# A minibinder for a cyclic nucleotide-binding domain-containing protein

The target is a cyclic nucleotide-binding domain-containing protein from Desulfovibrio aminophilus.

Target sequence: MVESDYLGEDAETLGKLSKLPIFNLLDGPRVSKVVGFCKIRRYDQGETLILEGDTDRALFILLSGSVRVLKKKKKICDLQRFGDVFGEVNLVDGHGRSATVRANSAVLCLVVDAARLETLSSDDVVFFHALMYRALAEILSRKLRETSDDVASLKANHFFC

Starting binder sequence: SEKRKLIDIGLNVMVIMGRAINGYYSEEEVDRRFDKLFKVASPKTREILEPARKHILELLKQQ

Modelled complex:
Amino acid sequence: MVESDYLGEDAETLGKLSKLPIFNLLDGPRVSKVVGFCKIRRYDQGETLILEGDTDRALFILLSGSVRVLKKKKKICDLQRFGDVFGEVNLVDGHGRSATVRANSAVLCLVVDAARLETLSSDDVVFFHALMYRALAEILSRKLRETSDDVASLKANHFFC
Amino acid sequence: SEKRKLIDIGLNVMVIMGRAINGYYSEEEVDRRFDKLFKVASPKTREILEPARKHILELLKQQ
């Protein structure tokens, strides 16, 4: 596993991140503020991203490649879509990760580390969540409008024919 | 702590929203998962995160 420092200063990395749906709708300053709490991690095929029982607290966003989710060594699912999110934080004290996540290929992830967020004031944590939720809601709104527009365009074309 | 719970529950909210965006979760599934998270949230954390819950569910109902 290869990990970057927290983001926010590398224009090439910011350019790649702006292609993610979650960041695509934020302007440059807002993207920089959000990515400052994130890291990039690379994994080779067969490496473990999350081990069942571990006590780490981080959210993962898939940028490239494929991962497999396993519980008690049984496959639960594969994730391979750009922007797929995994790594739910266990809310019960003393309990660790509920599943193992392993790389099926070379993998690139964006990682949101709870330890990084803990270094912030409570007001800044609220601000981070508000920015992220606004971006996610706008992405969904665009997808819903695009679906409706596709149907309307298809019906309009049929009507003219 | 209150801040730790806000962080952890807030990250799990991001998981729910991201999965809804990629089509893994219906409106009903999103609602059920928010209910589960909010049962373990403090009143303060619920107040902070409730606007996100209302917004995403409203968008999904417009299907």
């Amino acid at each position: 596993m290869v990990e970057s420092d927290y983001l926010g200063e590398d224009a090439e990395t910011l350019g790649k991140l702006s292609k993610l749906p979650i960041f695509n709708l934020l302007d440059g300053p807002r993207v920089s503020k959000v990515v400052g709490f994130c890291k990039i991690r690379r994994y080779d095929q067969g490496e473990t991203l999350i081990l069942e029982g571990d006590t780490d607290r981080a959210l993962f966003i898939l940028l490239s490649g494929s991962v497999r989710v396993l519980k008690k060594k049984k496959k639960i699912c594969d994730l391979q879509r750009f922007g797929d999110v995994f790594g739910e934080v266990n809310l019960v004290d003393g309990h660790g990760r509920s599943a193992t996540v392993r790389a099926n290929s070379a993998v690139l992830c964006l990682v949101v580390d709870a330890a990084r967020l803990e270094t912030l004031s409570s007001d800044d944590v609220v601000f981070f969540h508000a920015l992220m939720y606004r971006a996610l809601a706008e992405i969904l709104s665009r997808k819903l409008r695009e679906t409706s527009d596709d149907v309307a365009s298809l019906k309009a074309n049929h009507f003219f024919c | 702590s209150e801040k730790r719970k806000l962080i952890d529950i807030g990250l799990n909210v991001m998981v729910i929203m991201g999965r809804a965006i990629n089509g893994y979760y219906s409106e009903e599934e999103v609602d059920r998962r928010f209910d589960k998270l909010f049962k373990v949230a403090s009143p303060k954390t619920r107040e902070i995160l409730e606007p996100a819950r209302k917004h995403i569910l409203e968008l999904l109902k417009q299907q």

All structures and binding outcomes described here are computed predictions, not measurements.

## The ends of helix 1 and the face of helix 3

The predicted verdict on N22Q/L60V is a greatly impaired binder. In the parent sequence, N22 on helix 1 hydrogen-bonds with target R81, D84 and K143, while L60 on helix 3 rests against target L140. The mutant cannot be placed reliably on the target. A longer amide may overshoot its partners, or valine may fall short, but the two effects cannot be separated.

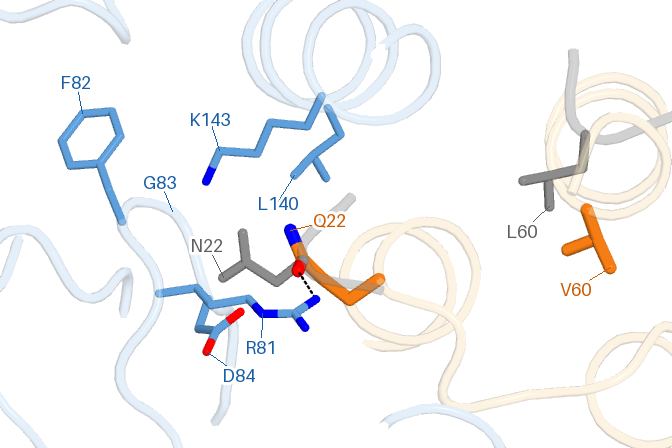
N22Q/L60V near target R81, D84, L140 and K143, with old side chains in gray, new ones in orange and target residues in blue. These views use one predicted model apiece and draw its polar contacts as dashes; the text counts only contacts that most of the models share.

For H55L/L59M, we'd expect weaker binding than the parent sequence's. On helix 3, H55 touches target A137, and leucine adds target Y133 and L136. Binder position 59, however, trades target A137, L140 and S141 for I139, and binder K3 and M17 also lose some packing. These losses may outweigh the new hydrophobic contacts.

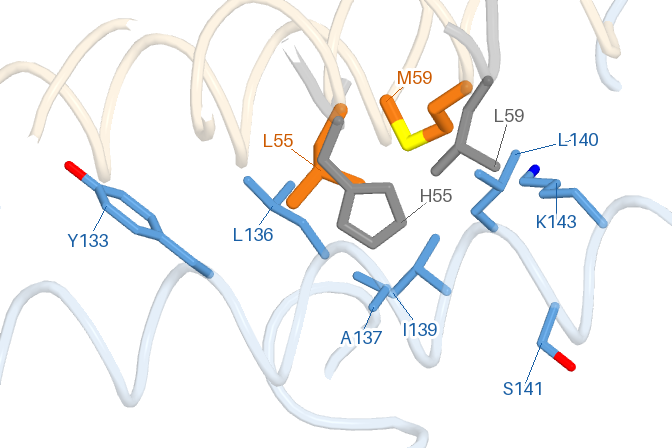
H55L/L59M beside target Y133, L136, A137, I139, L140 and S141.

R4H brings a large predicted loss in affinity. R4, early in helix 1, lies against target R57 despite their shared positive charge. Histidine should ease that repulsion, yet no dependable binding arrangement emerges. A long, flexible, charged side chain may suit this position, though the contacts do not explain the loss.

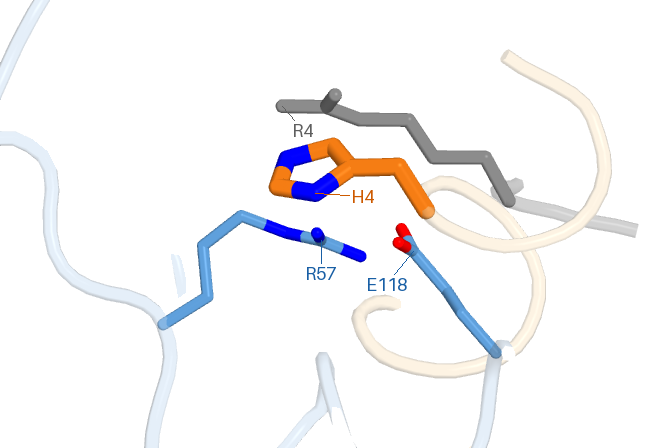
R4H overlaid on the parent's pose, with target R57 and E118.

## The middle of helix 1

The model suggests that L11F/M17L leaves affinity higher than before, and this mutant becomes the parent sequence. L11 occupies a hydrophobic pocket formed by target L59, V89, V112, A114 and L117. Phenylalanine gives up target V89 but reaches A58 and H129, plausibly filling the pocket more fully. L17 keeps methionine's partners, target Y133, L136 and A137. Neither substitution is tested alone, so the credit belongs to the pair.

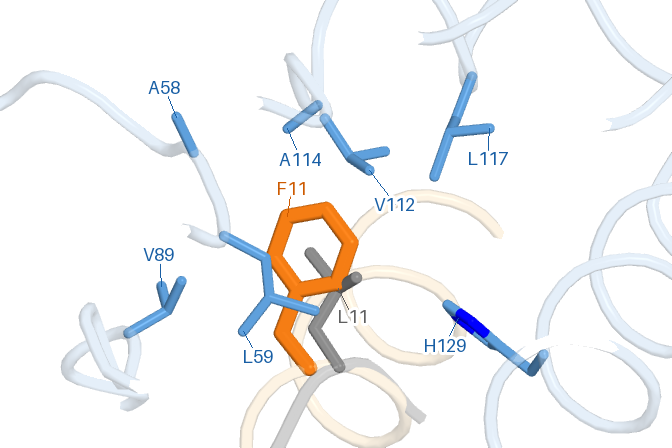
L11F among target A58, L59, V89, V112, A114, L117 and H129.

F11Y is predicted to be an impaired binder. The ring stays in the pocket and tyrosine hydrogen-bonds to the backbone of target V112 and A114, but contact with target H129 goes. Burying a hydroxyl means stripping away its water, and the new bonds probably do not repay that cost. F11 stays.

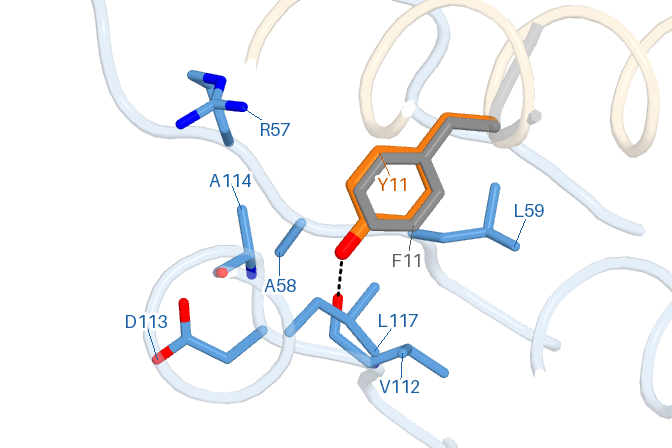
F11Y with target A58, L59, V112, A114 and L117.

With V15A, we'd expect binding on par with the parent sequence's, and the substitution is not kept. V15 touches target F86 and E88, whereas alanine touches target V85 and E88. Binder R19 gains a hydrogen bond to the target V85 backbone, and binder L6 loses one to target H129. Valine's extra bulk seems dispensable.

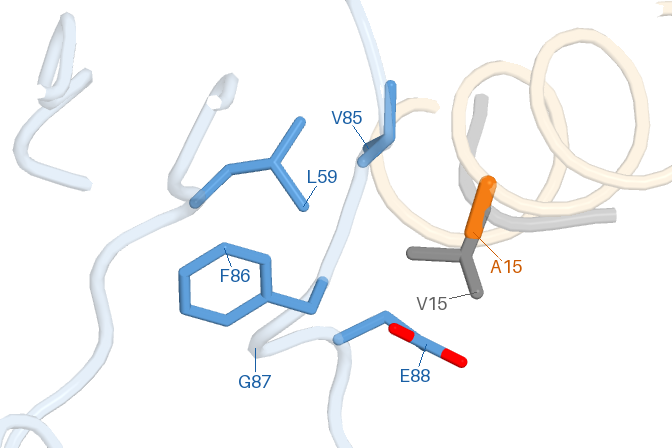
V15A next to target V85, F86 and E88.

## Helix 2 and the edges of the interface

D31N gives a computed gain in affinity and joins the parent sequence. Neither aspartate nor asparagine at this helix 2 position makes lasting contact with the target, so the contacts offer no explanation. Removing a negative charge might act indirectly, through the binder's fold or overall electrostatics.

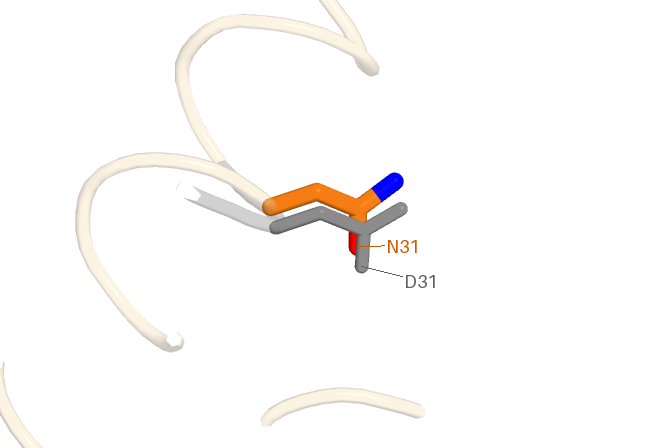
D31N on the binder, with no target residue near enough to show.

The model puts affinity higher for R4K/I21L/F38M, and all three substitutions are carried forward. In the parent sequence, R4 forms a salt bridge with target E118 but crowds target R57. Lysine simply rests against E118, clear of the like charge. At the other end of helix 1, L21 keeps isoleucine's contact with target L140 and adds S141. Position 38 on helix 2 has no stable target partner in either form. Reduced repulsion and broader packing are both plausible contributors.

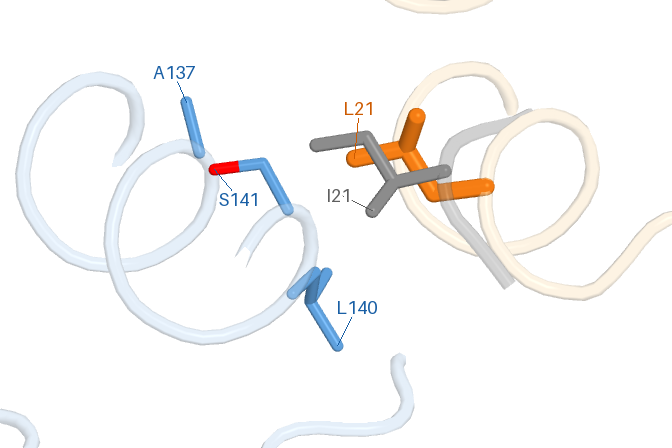
I21L beside target A137, L140 and S141.

The prediction for N22H/Y25L/H55M is a severely impaired binder. Like N22, histidine hydrogen-bonds with target R81 and D84, and it adds packing against them and target L140. Loop residue 25 loses its glancing contact with target E88. H55 in the current parent packs against and hydrogen-bonds to target Y133, which methionine only grazes. Binder Y24 also lets go of target C77 and D78, and binder L17 of target A137. The damage may be spread across these sites.

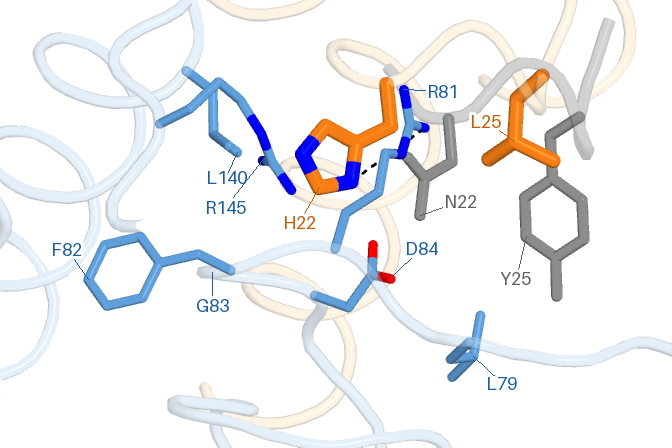
N22H/Y25L near target L79, R81, D84 and L140.

## The target helix around Y133

For L17Q/I56L, we'd expect much weaker binding than the parent sequence's. L17 spans target Y133, L136 and A137, while glutamine retains only Y133. On helix 3, I56 also touches target Y133, but leucine finds no steady partner, and binder H55 loses its hydrogen bond to that tyrosine. A polar amide probably suits this hydrophobic patch poorly, although I56L may share the blame.

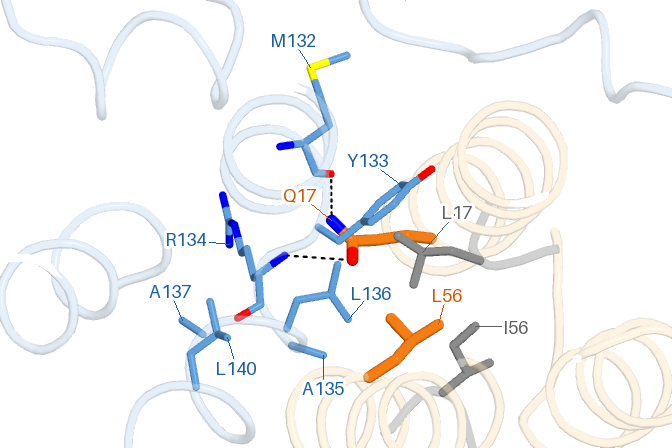
L17Q/I56L facing target Y133, L136 and A137.

K4R/L17E shows a large modelled loss in affinity. Arginine returns to the like-charged target R57, and E17 only brushes target M132 and Y133 in place of leucine's packing. Binder L6 and I7 lose their backbone hydrogen bonds to target H129. A carboxylate is costly to bury, which makes L17E a likely contributor, though it is not isolated here.

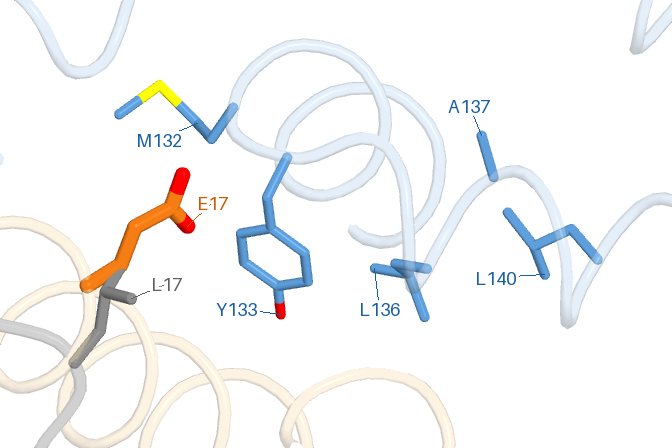
L17E with target M132, Y133, L136 and A137.

The model suggests that L17G/R19T/Y25V leaves affinity far lower than before. The binder sits differently on the target. G17 merely grazes target F82, away from the patch leucine covers, and T19 lacks arginine's salt bridge to target E88. V25 loses tyrosine's light touch on that glutamate. Glycine and threonine also favor helices less than the residues they replace, so helix 1 itself may suffer.

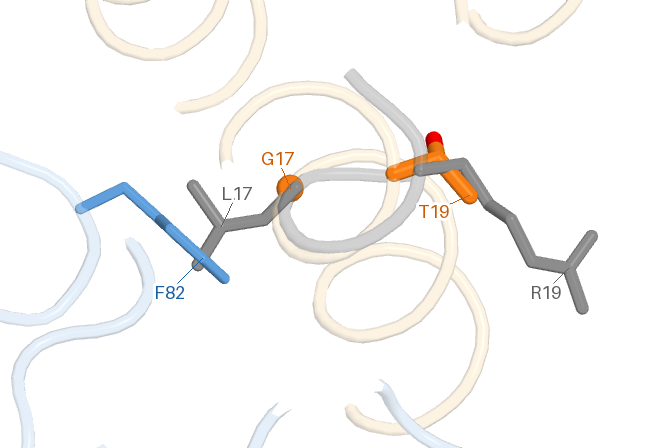
L17G/R19T near target F82, with the parent binder overlaid on the mutant's pose.

## Charged and hydrophobic contacts along helix 1

The computed verdict on K3I/D8Y is a greatly impaired binder. K3 hydrogen-bonds to the backbone of target E118 and L120, while D8 forms a salt bridge with target R57 and touches target V89 and L91. The mutant's placement is too uncertain to read contacts from. Isoleucine cannot donate lysine's hydrogen bonds and tyrosine lacks aspartate's charge, so either may remove an anchor.

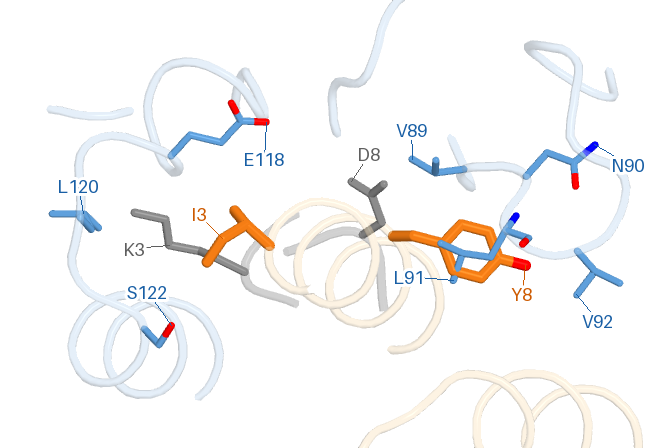
K3I/D8Y overlaid on the parent's pose, with target V89, L91, E118 and L120.

We'd expect K3P/I7V/D8N to bind much more weakly than the parent sequence. Besides changing the charged K3 and D8, it shortens I7, which nestles among target A114, L117, E118 and V125. No trustworthy complex results. Proline cannot supply lysine's hydrogen bonds, valine offers less surface and asparagine cannot form a salt bridge, and any of these could matter.

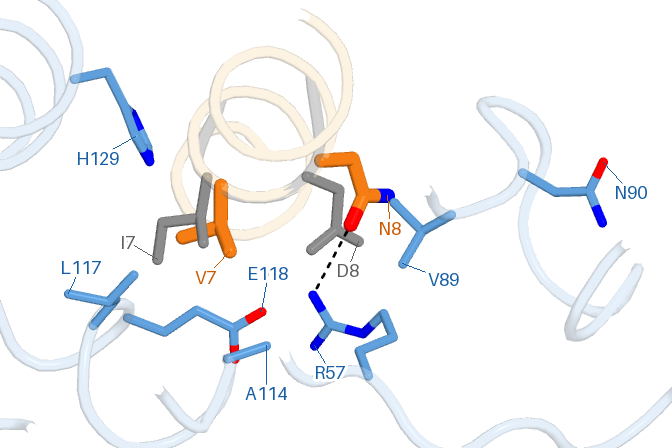
I7V/D8N near target R57, V89, A114, L117 and E118.

G18I/R19V carries a large predicted loss in affinity. G18 lightly touches target L140, and R19 pairs with target E88. The model finds no convincing position for this mutant. Isoleucine may need room that is not available at position 18, and valine cannot replace the salt bridge.

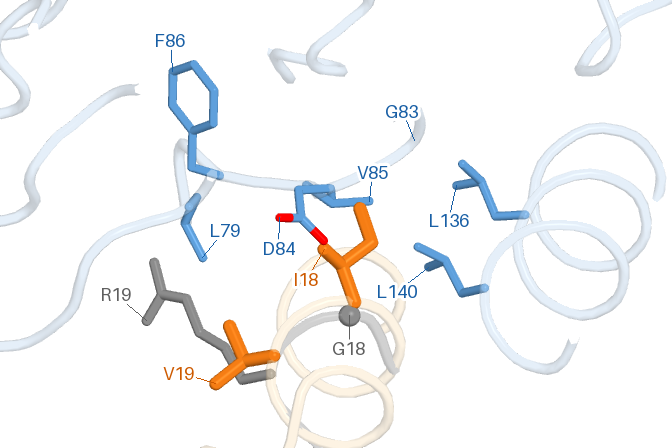
G18I/R19V overlaid on the parent's pose, with target D84, V85, F86, L136 and L140.

According to the model, K4Q/I7F leaves affinity far lower. K4 and I7 both lean on target E118, and I7 also fits against target A114, L117 and V125. The mutant has no reliable docking arrangement. An aromatic ring may be too bulky for position 7, but losing the positive charge at position 4 could also matter, as R4H suggests.

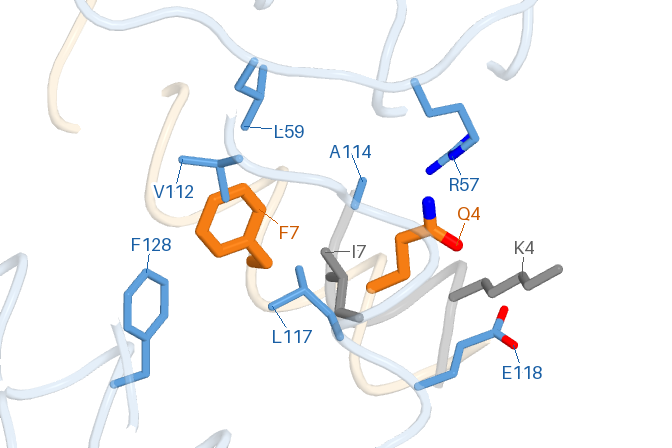
K4Q/I7F among target R57, A114, L117 and E118.

L6V is predicted to be an equivalent binder and is not adopted. L6 lies across target S122, V125 and V126. Valine gives up this packing but keeps the backbone hydrogen bond to target H129, so those side-chain contacts appear to contribute little.

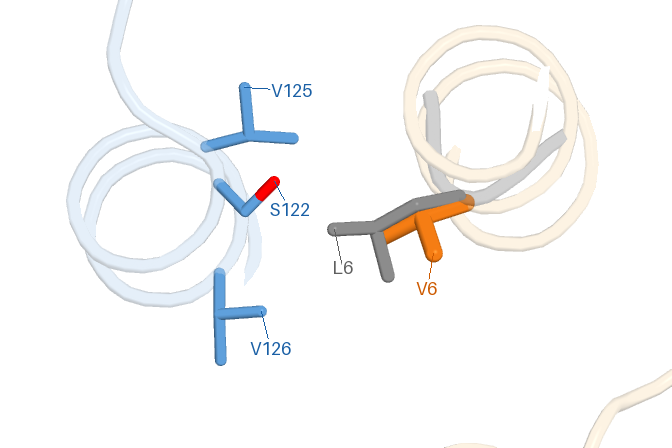
L6V beside target S122, V125 and V126.

For F11W/L17Y, we'd expect much weaker binding than the parent sequence's. Tryptophan keeps target L59, V112, L117 and H129 and reaches M132, but loses A58 and A114. Y17 holds only target Y133, giving up L136 and A137. Elsewhere, binder D8, M14 and Y24 lose packing while V15 and R19 gain contacts. The larger rings may shift helix 1 out of its close fit.

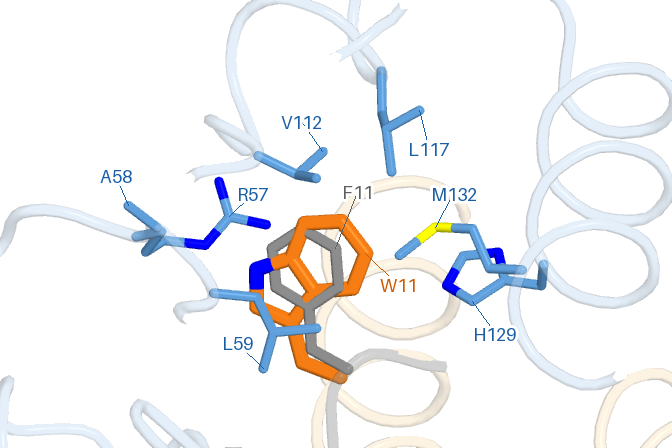
F11W with target A58, L59, V112, L117, H129 and M132.

## The interface as a whole

The best design carries R4K/L11F/M17L/I21L/D31N/F38M. It is predicted to bind far better than the starting sequence, and its interface is modelled with confidence.

Final binder sequence: SEKKKLIDIGFNVMVILGRALNGYYSEEEVNRRFDKLMKVASPKTREILEPARKHILELLKQQ

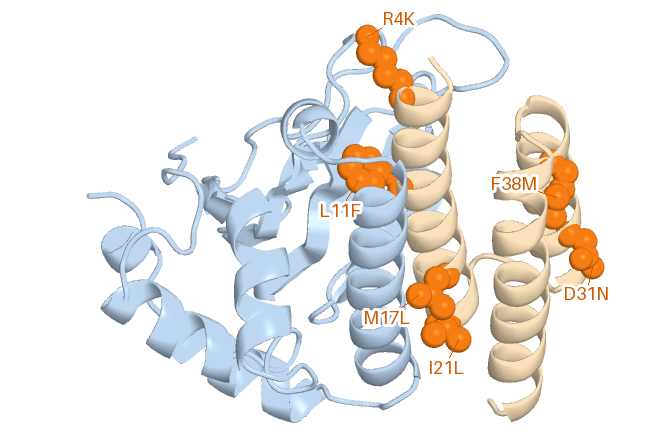
The final complex, with the target in pale blue, the binder in pale orange and side chains that differ from the start as orange spheres.

The predictions favor a closely fitted hydrophobic face on helix 1. Binder I7 sits against target A114, L117 and V125, F11 fills the pocket around target L59 and V112, and M14, L17 and L21 follow the target helix from H129 to S141. Phenylalanine is preferred to tyrosine at position 11. Leucine or methionine suits position 17, where every mutant with a polar, charged, aromatic or glycine replacement fares far worse, always alongside other substitutions.

Around that face, the predictions favor keeping the polar contacts: binder K3 with the target backbone, D8 with target R57, R19 with target E88, N22 with target R81 and D84, and H55 with target Y133. This evidence also comes from combined substitutions, as does the support for lysine at position 4 and glycine at 18. Asparagine is preferred to aspartate at position 31, and positions 6 and 15 tolerate smaller side chains. The changes to avoid, on these predictions, are histidine at position 4, polar or oversized groups on the hydrophobic face, and removal of the charges at positions 3, 8 and 19.